# Minibinder variants against CheD

The target was the bacterial probable chemoreceptor glutamine deamidase CheD.

Target sequence: MKQTHVLGLSEWAVSNSPGEIICFGLGSCVGVFLYDKFKRIGAGAHIMTPSDKCGGFNIITAMISEMLLLGSQPLTIRARLVGGANIFSMESYCIGKRNVDSVKKDLKKMRILIESEDLGGNESRTARLNISTGELIVSTPQQKFHNHINN

Starting binder, the first template: IERQLKELIEDKKVRDAYFEKYIGGYVKGDPEKYREVFLSFAEDLLPVVESGASRQEVARFLREKARSINGDVEVIFSIANFFLQLYLLYN

All structures were modelled, and the effects on binding were estimated from them without experimental testing.

Mutant 1. Asn81→Tyr replaced a residue in binder helix 5 that hydrogen-bonded to the backbone of target Phe24 and Gly25. The swap was predicted to be deleterious and was dropped. No reliable binding pose emerged, possibly because a bulky ring could not reproduce the small amide's bonds.

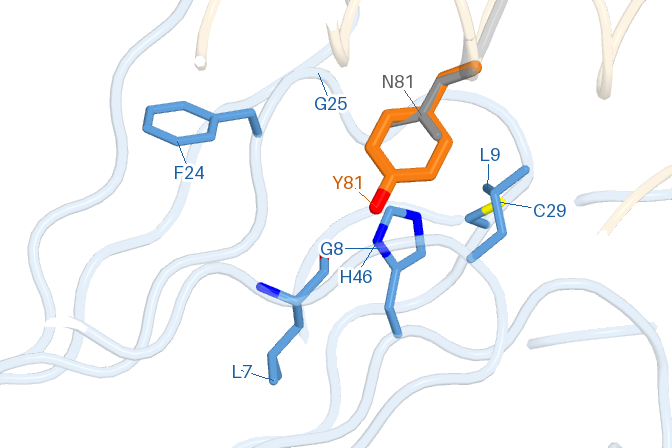
Asn81→Tyr laid onto the template's pose, with the old side chain gray, the new one orange and target residues, including Phe24 and Gly25, blue. Here and below, any dashes link polar atoms that lie close in one sampled model; the text goes by what most predictions agree on, which may be fewer bonds.

Mutant 2. Gln85→Arg changed a helix 5 residue that lay against target Gly27 and Ile87 and hydrogen-bonded to the Ser28 backbone. It ranked far lower than the template. The complex could not be modelled with confidence; arginine's length or positive charge may have suited this loop poorly.

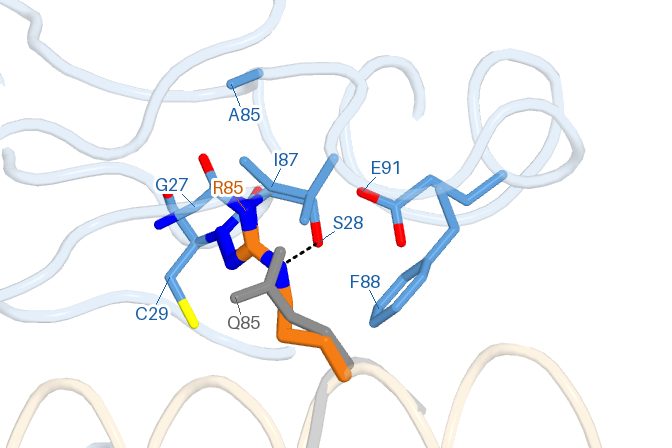
Gln85→Arg beside target Gly27, Ser28, Ile87 and Phe88.

Mutant 3. Asn81→Leu exchanged the amide bonded to the backbone of target Phe24 and Gly25 for a nonpolar group of similar size. This was computed to be unfavorable, and Asn81 stayed. The pose was again uncertain. Together with the tyrosine result, this suggested that hydrogen bonding mattered here beyond size alone.

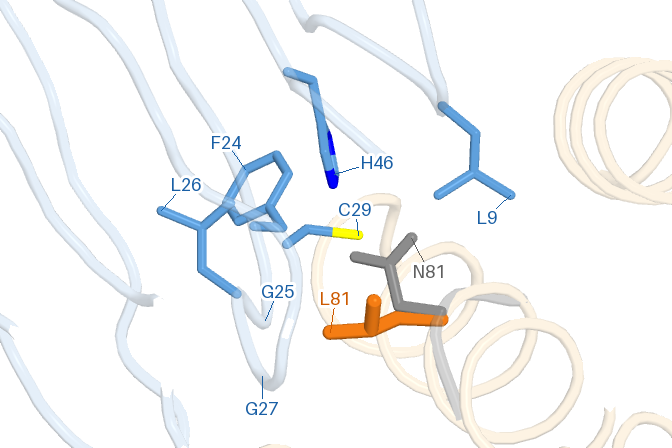
Asn81→Leu laid onto the template's pose, near target Phe24, Gly25 and Leu26.

Mutant 4. Ser78→Val altered a helix 5 residue that only grazed target Phe24 and Gly25. The modelled interaction got stronger, and the mutant became the template. Valine merely brushed target Gly25, so the contacts did not explain the gain, although a less polar side chain may have been easier to bury.

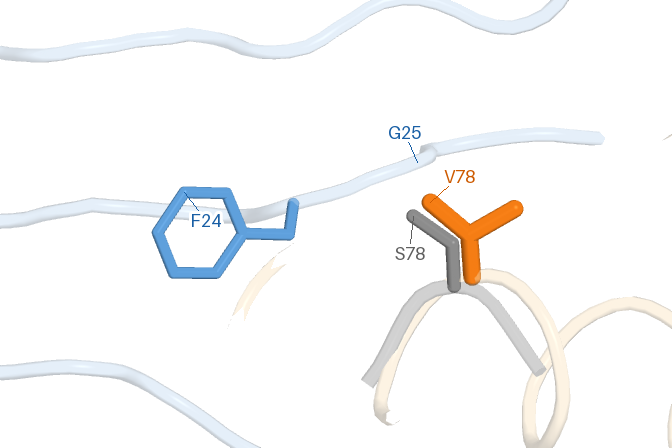
Ser78→Val with target Phe24 and Gly25.

Mutant 5. Gln85→Asp shortened a side chain that, in this template, touched target Gly27, Ile87 and Phe88 and bonded to the Ser28 backbone, while its own backbone bonded to target Tyr93. The swap was predicted to be highly beneficial and was carried forward. Aspartate kept those bonds, added others to the side chains of target Ser28 and Tyr93, and nestled among them, Ile87 and Phe88. A short carboxylate was probably well placed to accept hydrogen bonds from these hydroxyls.

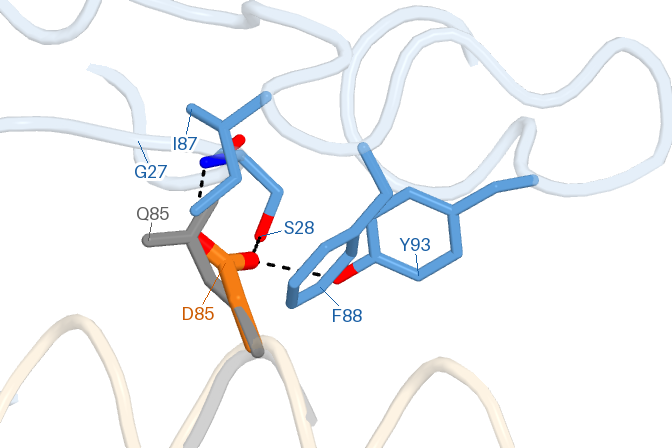
Gln85→Asp among target Gly27, Ser28, Ile87, Phe88 and Tyr93.

Mutant 6. Glu7→Leu, in binder helix 1, replaced a residue with no lasting target contact. It was predicted to be neutral and was not kept. Leucine also stayed clear of the target, which likely explained the result.

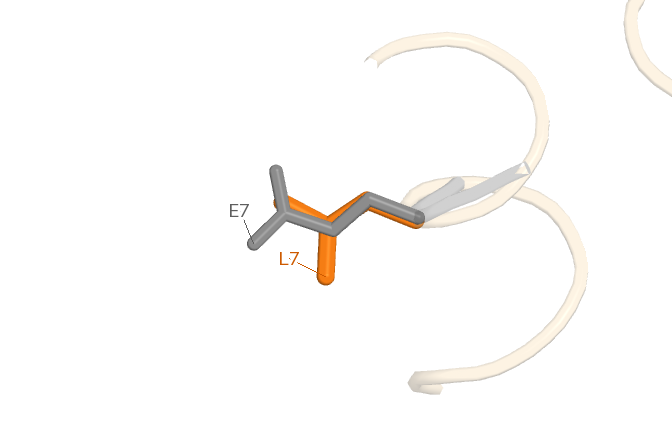
Glu7→Leu, with no target residue near enough to be drawn.

Mutant 7. Phe82→Tyr added a hydroxyl to a helix 5 ring resting on target Phe88. The mutant ranked about level with the template, which was retained. Tyrosine made the same contact, suggesting that the shared ring did the work.

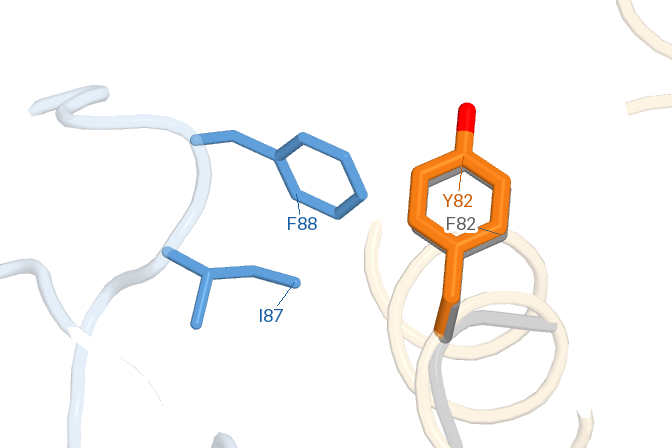
Phe82→Tyr next to target Ile87 and Phe88.

Mutant 8. Gly25→Asp + Ser51→Lys changed a helix 2 glycine that skimmed target Pro141 and Gln142, and a helix 3 serine outside the interface. The modelled interaction was essentially unchanged, and neither swap was adopted. Aspartate leaned on target Pro141 and hydrogen-bonded to Gln142, while lysine found no partner. A bond at the rim may have offered little over bonding to water.

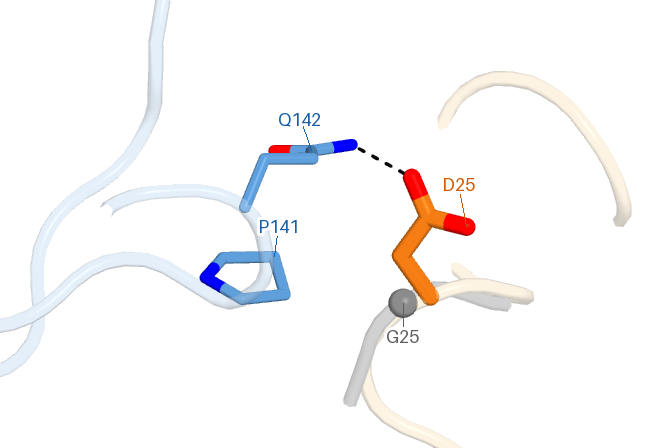
The binder's Gly25→Asp with target Pro141 and Gln142.

Mutant 9. Glu74→Phe replaced a helix 5 residue that lay against target Phe24 and hydrogen-bonded to Thr126. It was computed to be strongly unfavorable and was discarded. The binder took a different pose, with the new ring against target Tyr93, Ile95 and Arg98. Losing the polar anchor, adding bulk, or both may have undermined the original arrangement.

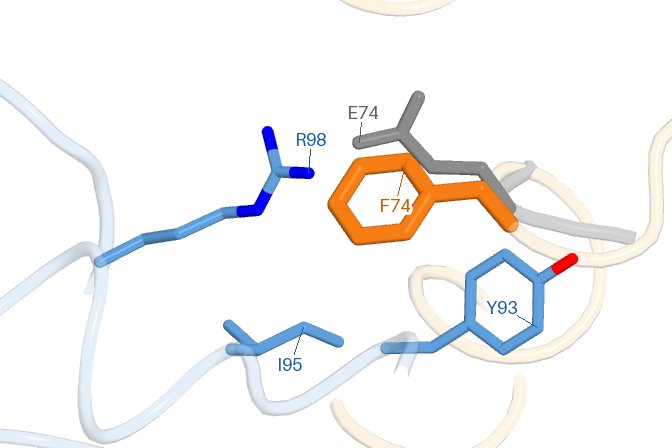
Glu74→Phe, with the old binder laid onto the new pose, near target Tyr93, Ile95 and Arg98.

Mutant 10. Gln56→Leu affected a helix 4 residue in faint contact with target Thr49. The prediction was neutral, leaving the template as it was. Leucine only grazed target Met48 and Thr49, probably burying too little surface to matter.

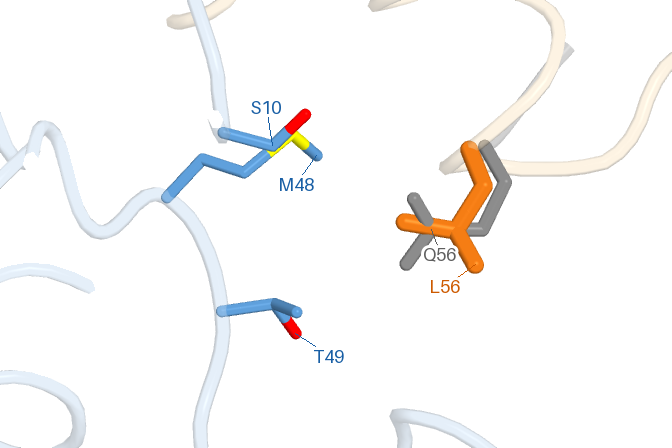
Gln56→Leu near target Ser10, Met48 and Thr49.

Mutant 11. Arg55→Leu + Phe77→His changed a helix 4 arginine that brushed target Met48 and a helix 5 ring seated on target Val6, Gly8 and Phe24. The pair ranked higher and entered the template. Leucine settled against Met48, while histidine kept Val6 and Phe24 but not Gly8. Binder Arg67 lost its hydrogen bond to the target Val6 backbone. Better nonpolar contact with methionine was a plausible cause, but this mutant could not separate the swaps.

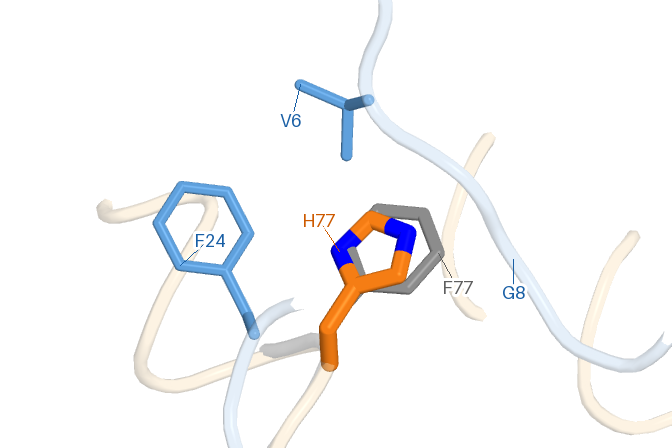
Phe77→His with target Val6, Gly8 and Phe24.

Mutant 12. Lys12→Glu + His77→Phe reversed a charge in helix 2, away from the target, and restored the earlier ring where histidine touched target Val6 and Phe24. The combination was predicted to be neutral, so the template kept Lys12 and His77. Glutamate made no stable contact, phenylalanine regained target Gly8, and binder Arg67 recovered its backbone bond. Either ring appeared acceptable, which pointed to Leu55 as the source of the preceding gain, provided the charge reversal had no effect.

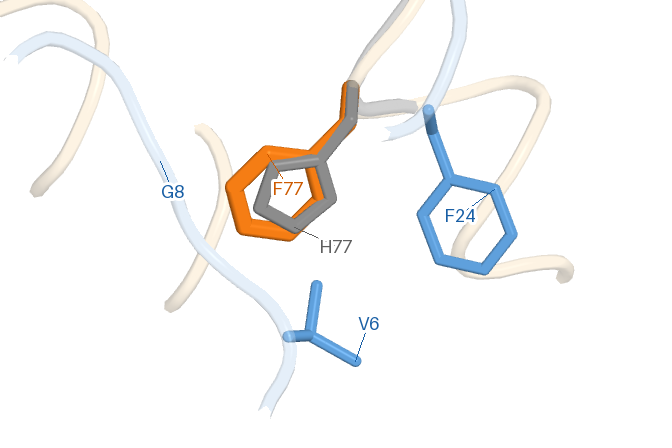
His77→Phe with target Val6, Gly8 and Phe24.

Mutant 13. Gln56→Ser shortened a helix 4 side chain that now just reached target Met48. The ranking hardly moved, and glutamine stayed. Serine had no persistent target contact, further suggesting that this position contributed little.

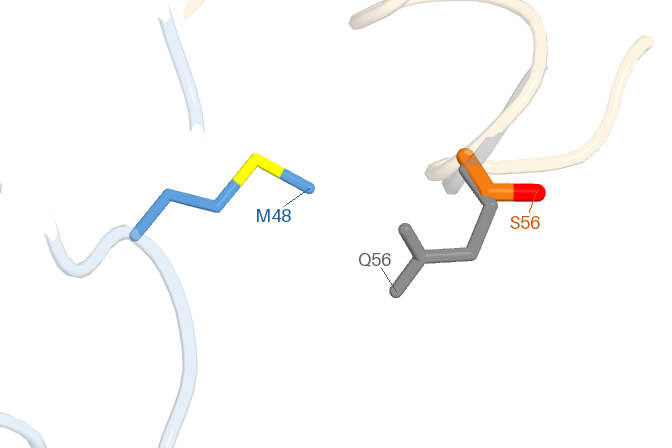
Gln56→Ser near target Met48.

Mutant 14. Leu84→Gln + Asp85→Met, both in helix 5, replaced a leucine against target Leu9 and Met48 and the aspartate bonded to target Ser28 and Tyr93. The modelled interaction got much weaker, and the pair was rejected. Glutamine kept leucine's neighbours, while methionine touched target Ser28, Cys29, Ile87 and Phe88 without hydrogen bonds. Binder Leu88 lost contact with target Tyr93, although binder Arg67 regained its bond to target Val6. Losing aspartate's bonds probably hurt, but a polar amide among nonpolar neighbours may also have contributed.

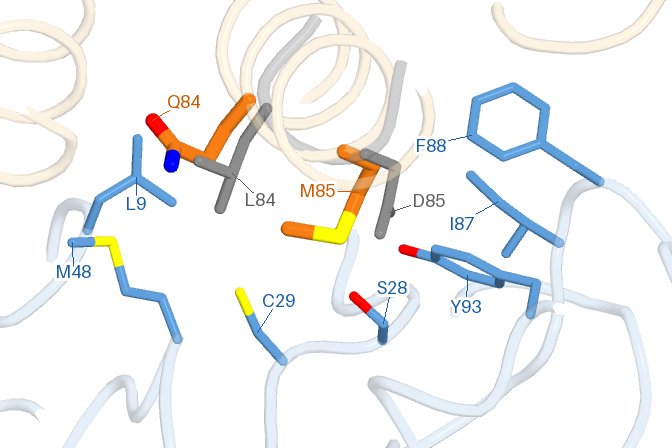
Leu84→Gln + Asp85→Met among target Leu9, Ser28, Met48, Phe88 and Tyr93.

Mutant 15. Gly25→Leu + Leu89→Phe enlarged the helix 2 residue skimming target Pro141 and Gln142 and a helix 5 residue lying on target Phe88, Met90 and Tyr93. The computed effect was negligible, and neither was kept. Leucine rested on Pro141, and phenylalanine met the same partners as its predecessor, so the extra bulk apparently added little.

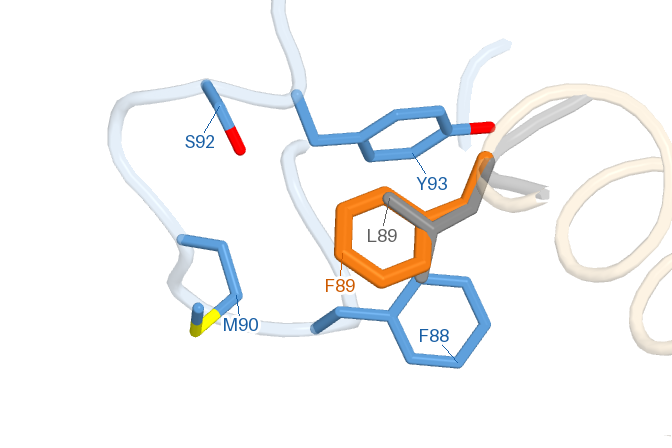
Leu89→Phe beside target Phe88, Met90 and Tyr93.

Mutant 16. Leu62→Phe changed a helix 4 residue in contact with target Leu9. It ranked alongside the template and was not adopted. The ring still met Leu9. Binder Arg63 gained contact with target Leu9 but lost its salt bridge to Glu11, binder Asn81 settled against target Gly25, and binder Leu84 parted from target Met48. These shifts may have cancelled out.

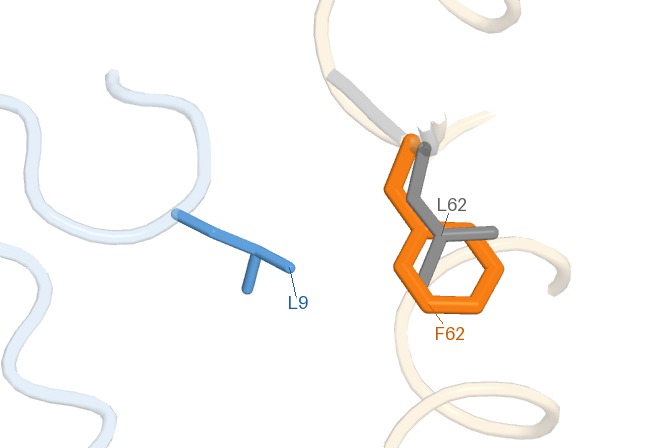
Leu62→Phe with target Leu9.

Mutant 17. Tyr22→Phe removed the hydroxyl from a helix 2 ring lying against target Ile87 and Phe88. This was predicted to be neutral, and tyrosine remained. The ring's contacts persisted, and binder Glu74 gained packing against target Thr126. The hydroxyl seemed dispensable.

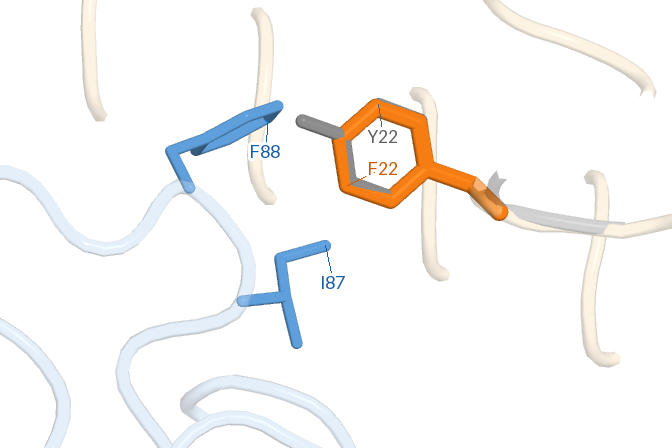
Tyr22→Phe next to target Ile87 and Phe88.

## Highest-ranked design

Mutant 11 was the best overall and ranked far higher than the start, with a confidently predicted interface. It carried Arg55→Leu + Phe77→His + Ser78→Val + Gln85→Asp.

Final sequence: IERQLKELIEDKKVRDAYFEKYIGGYVKGDPEKYREVFLSFAEDLLPVVESGASLQEVARFLREKARSINGDVEVIHVIANFFLDLYLLYN

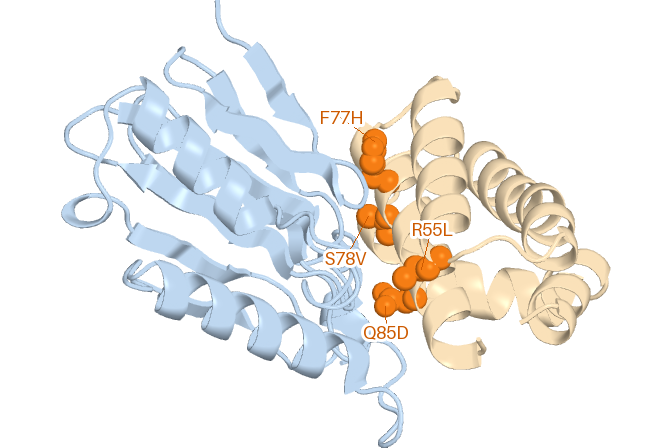
The final complex, with the target pale blue, the binder pale orange and side chains that differ from the start as orange spheres.

## What the predictions favored

The predictions favored short polar side chains on binder helix 5, facing the target loop from Phe24 to Cys29. Asp85 brought a large gain, probably through its bonds to target Ser28 and Tyr93, and Asn81 matched the loop's backbone. Further along the helix, Glu74 bonded to target Thr126.

Nonpolar contacts surrounded these anchors. Binder Tyr22, Phe82, Leu86 and Leu89 gathered around target Phe88, and binder Leu88 met target Tyr93 and Ile95. Binder Leu55, Ala59, Leu62 and Leu84 covered the patch formed by target Leu9 and Met48, while binder Val73 and either histidine or phenylalanine at 77 covered target Val6 and Phe24. Valine was preferred to serine at 78. Binder Arg63 and Arg67 formed salt bridges with target Glu11, though neither was varied.

The predictions argued against bulky or nonpolar residues at binder position 81, arginine at 85, phenylalanine at 74, and Gln84 combined with Met85. Swaps at 7, 25 and 56, and conservative changes to existing nonpolar contacts, offered no computed advantage.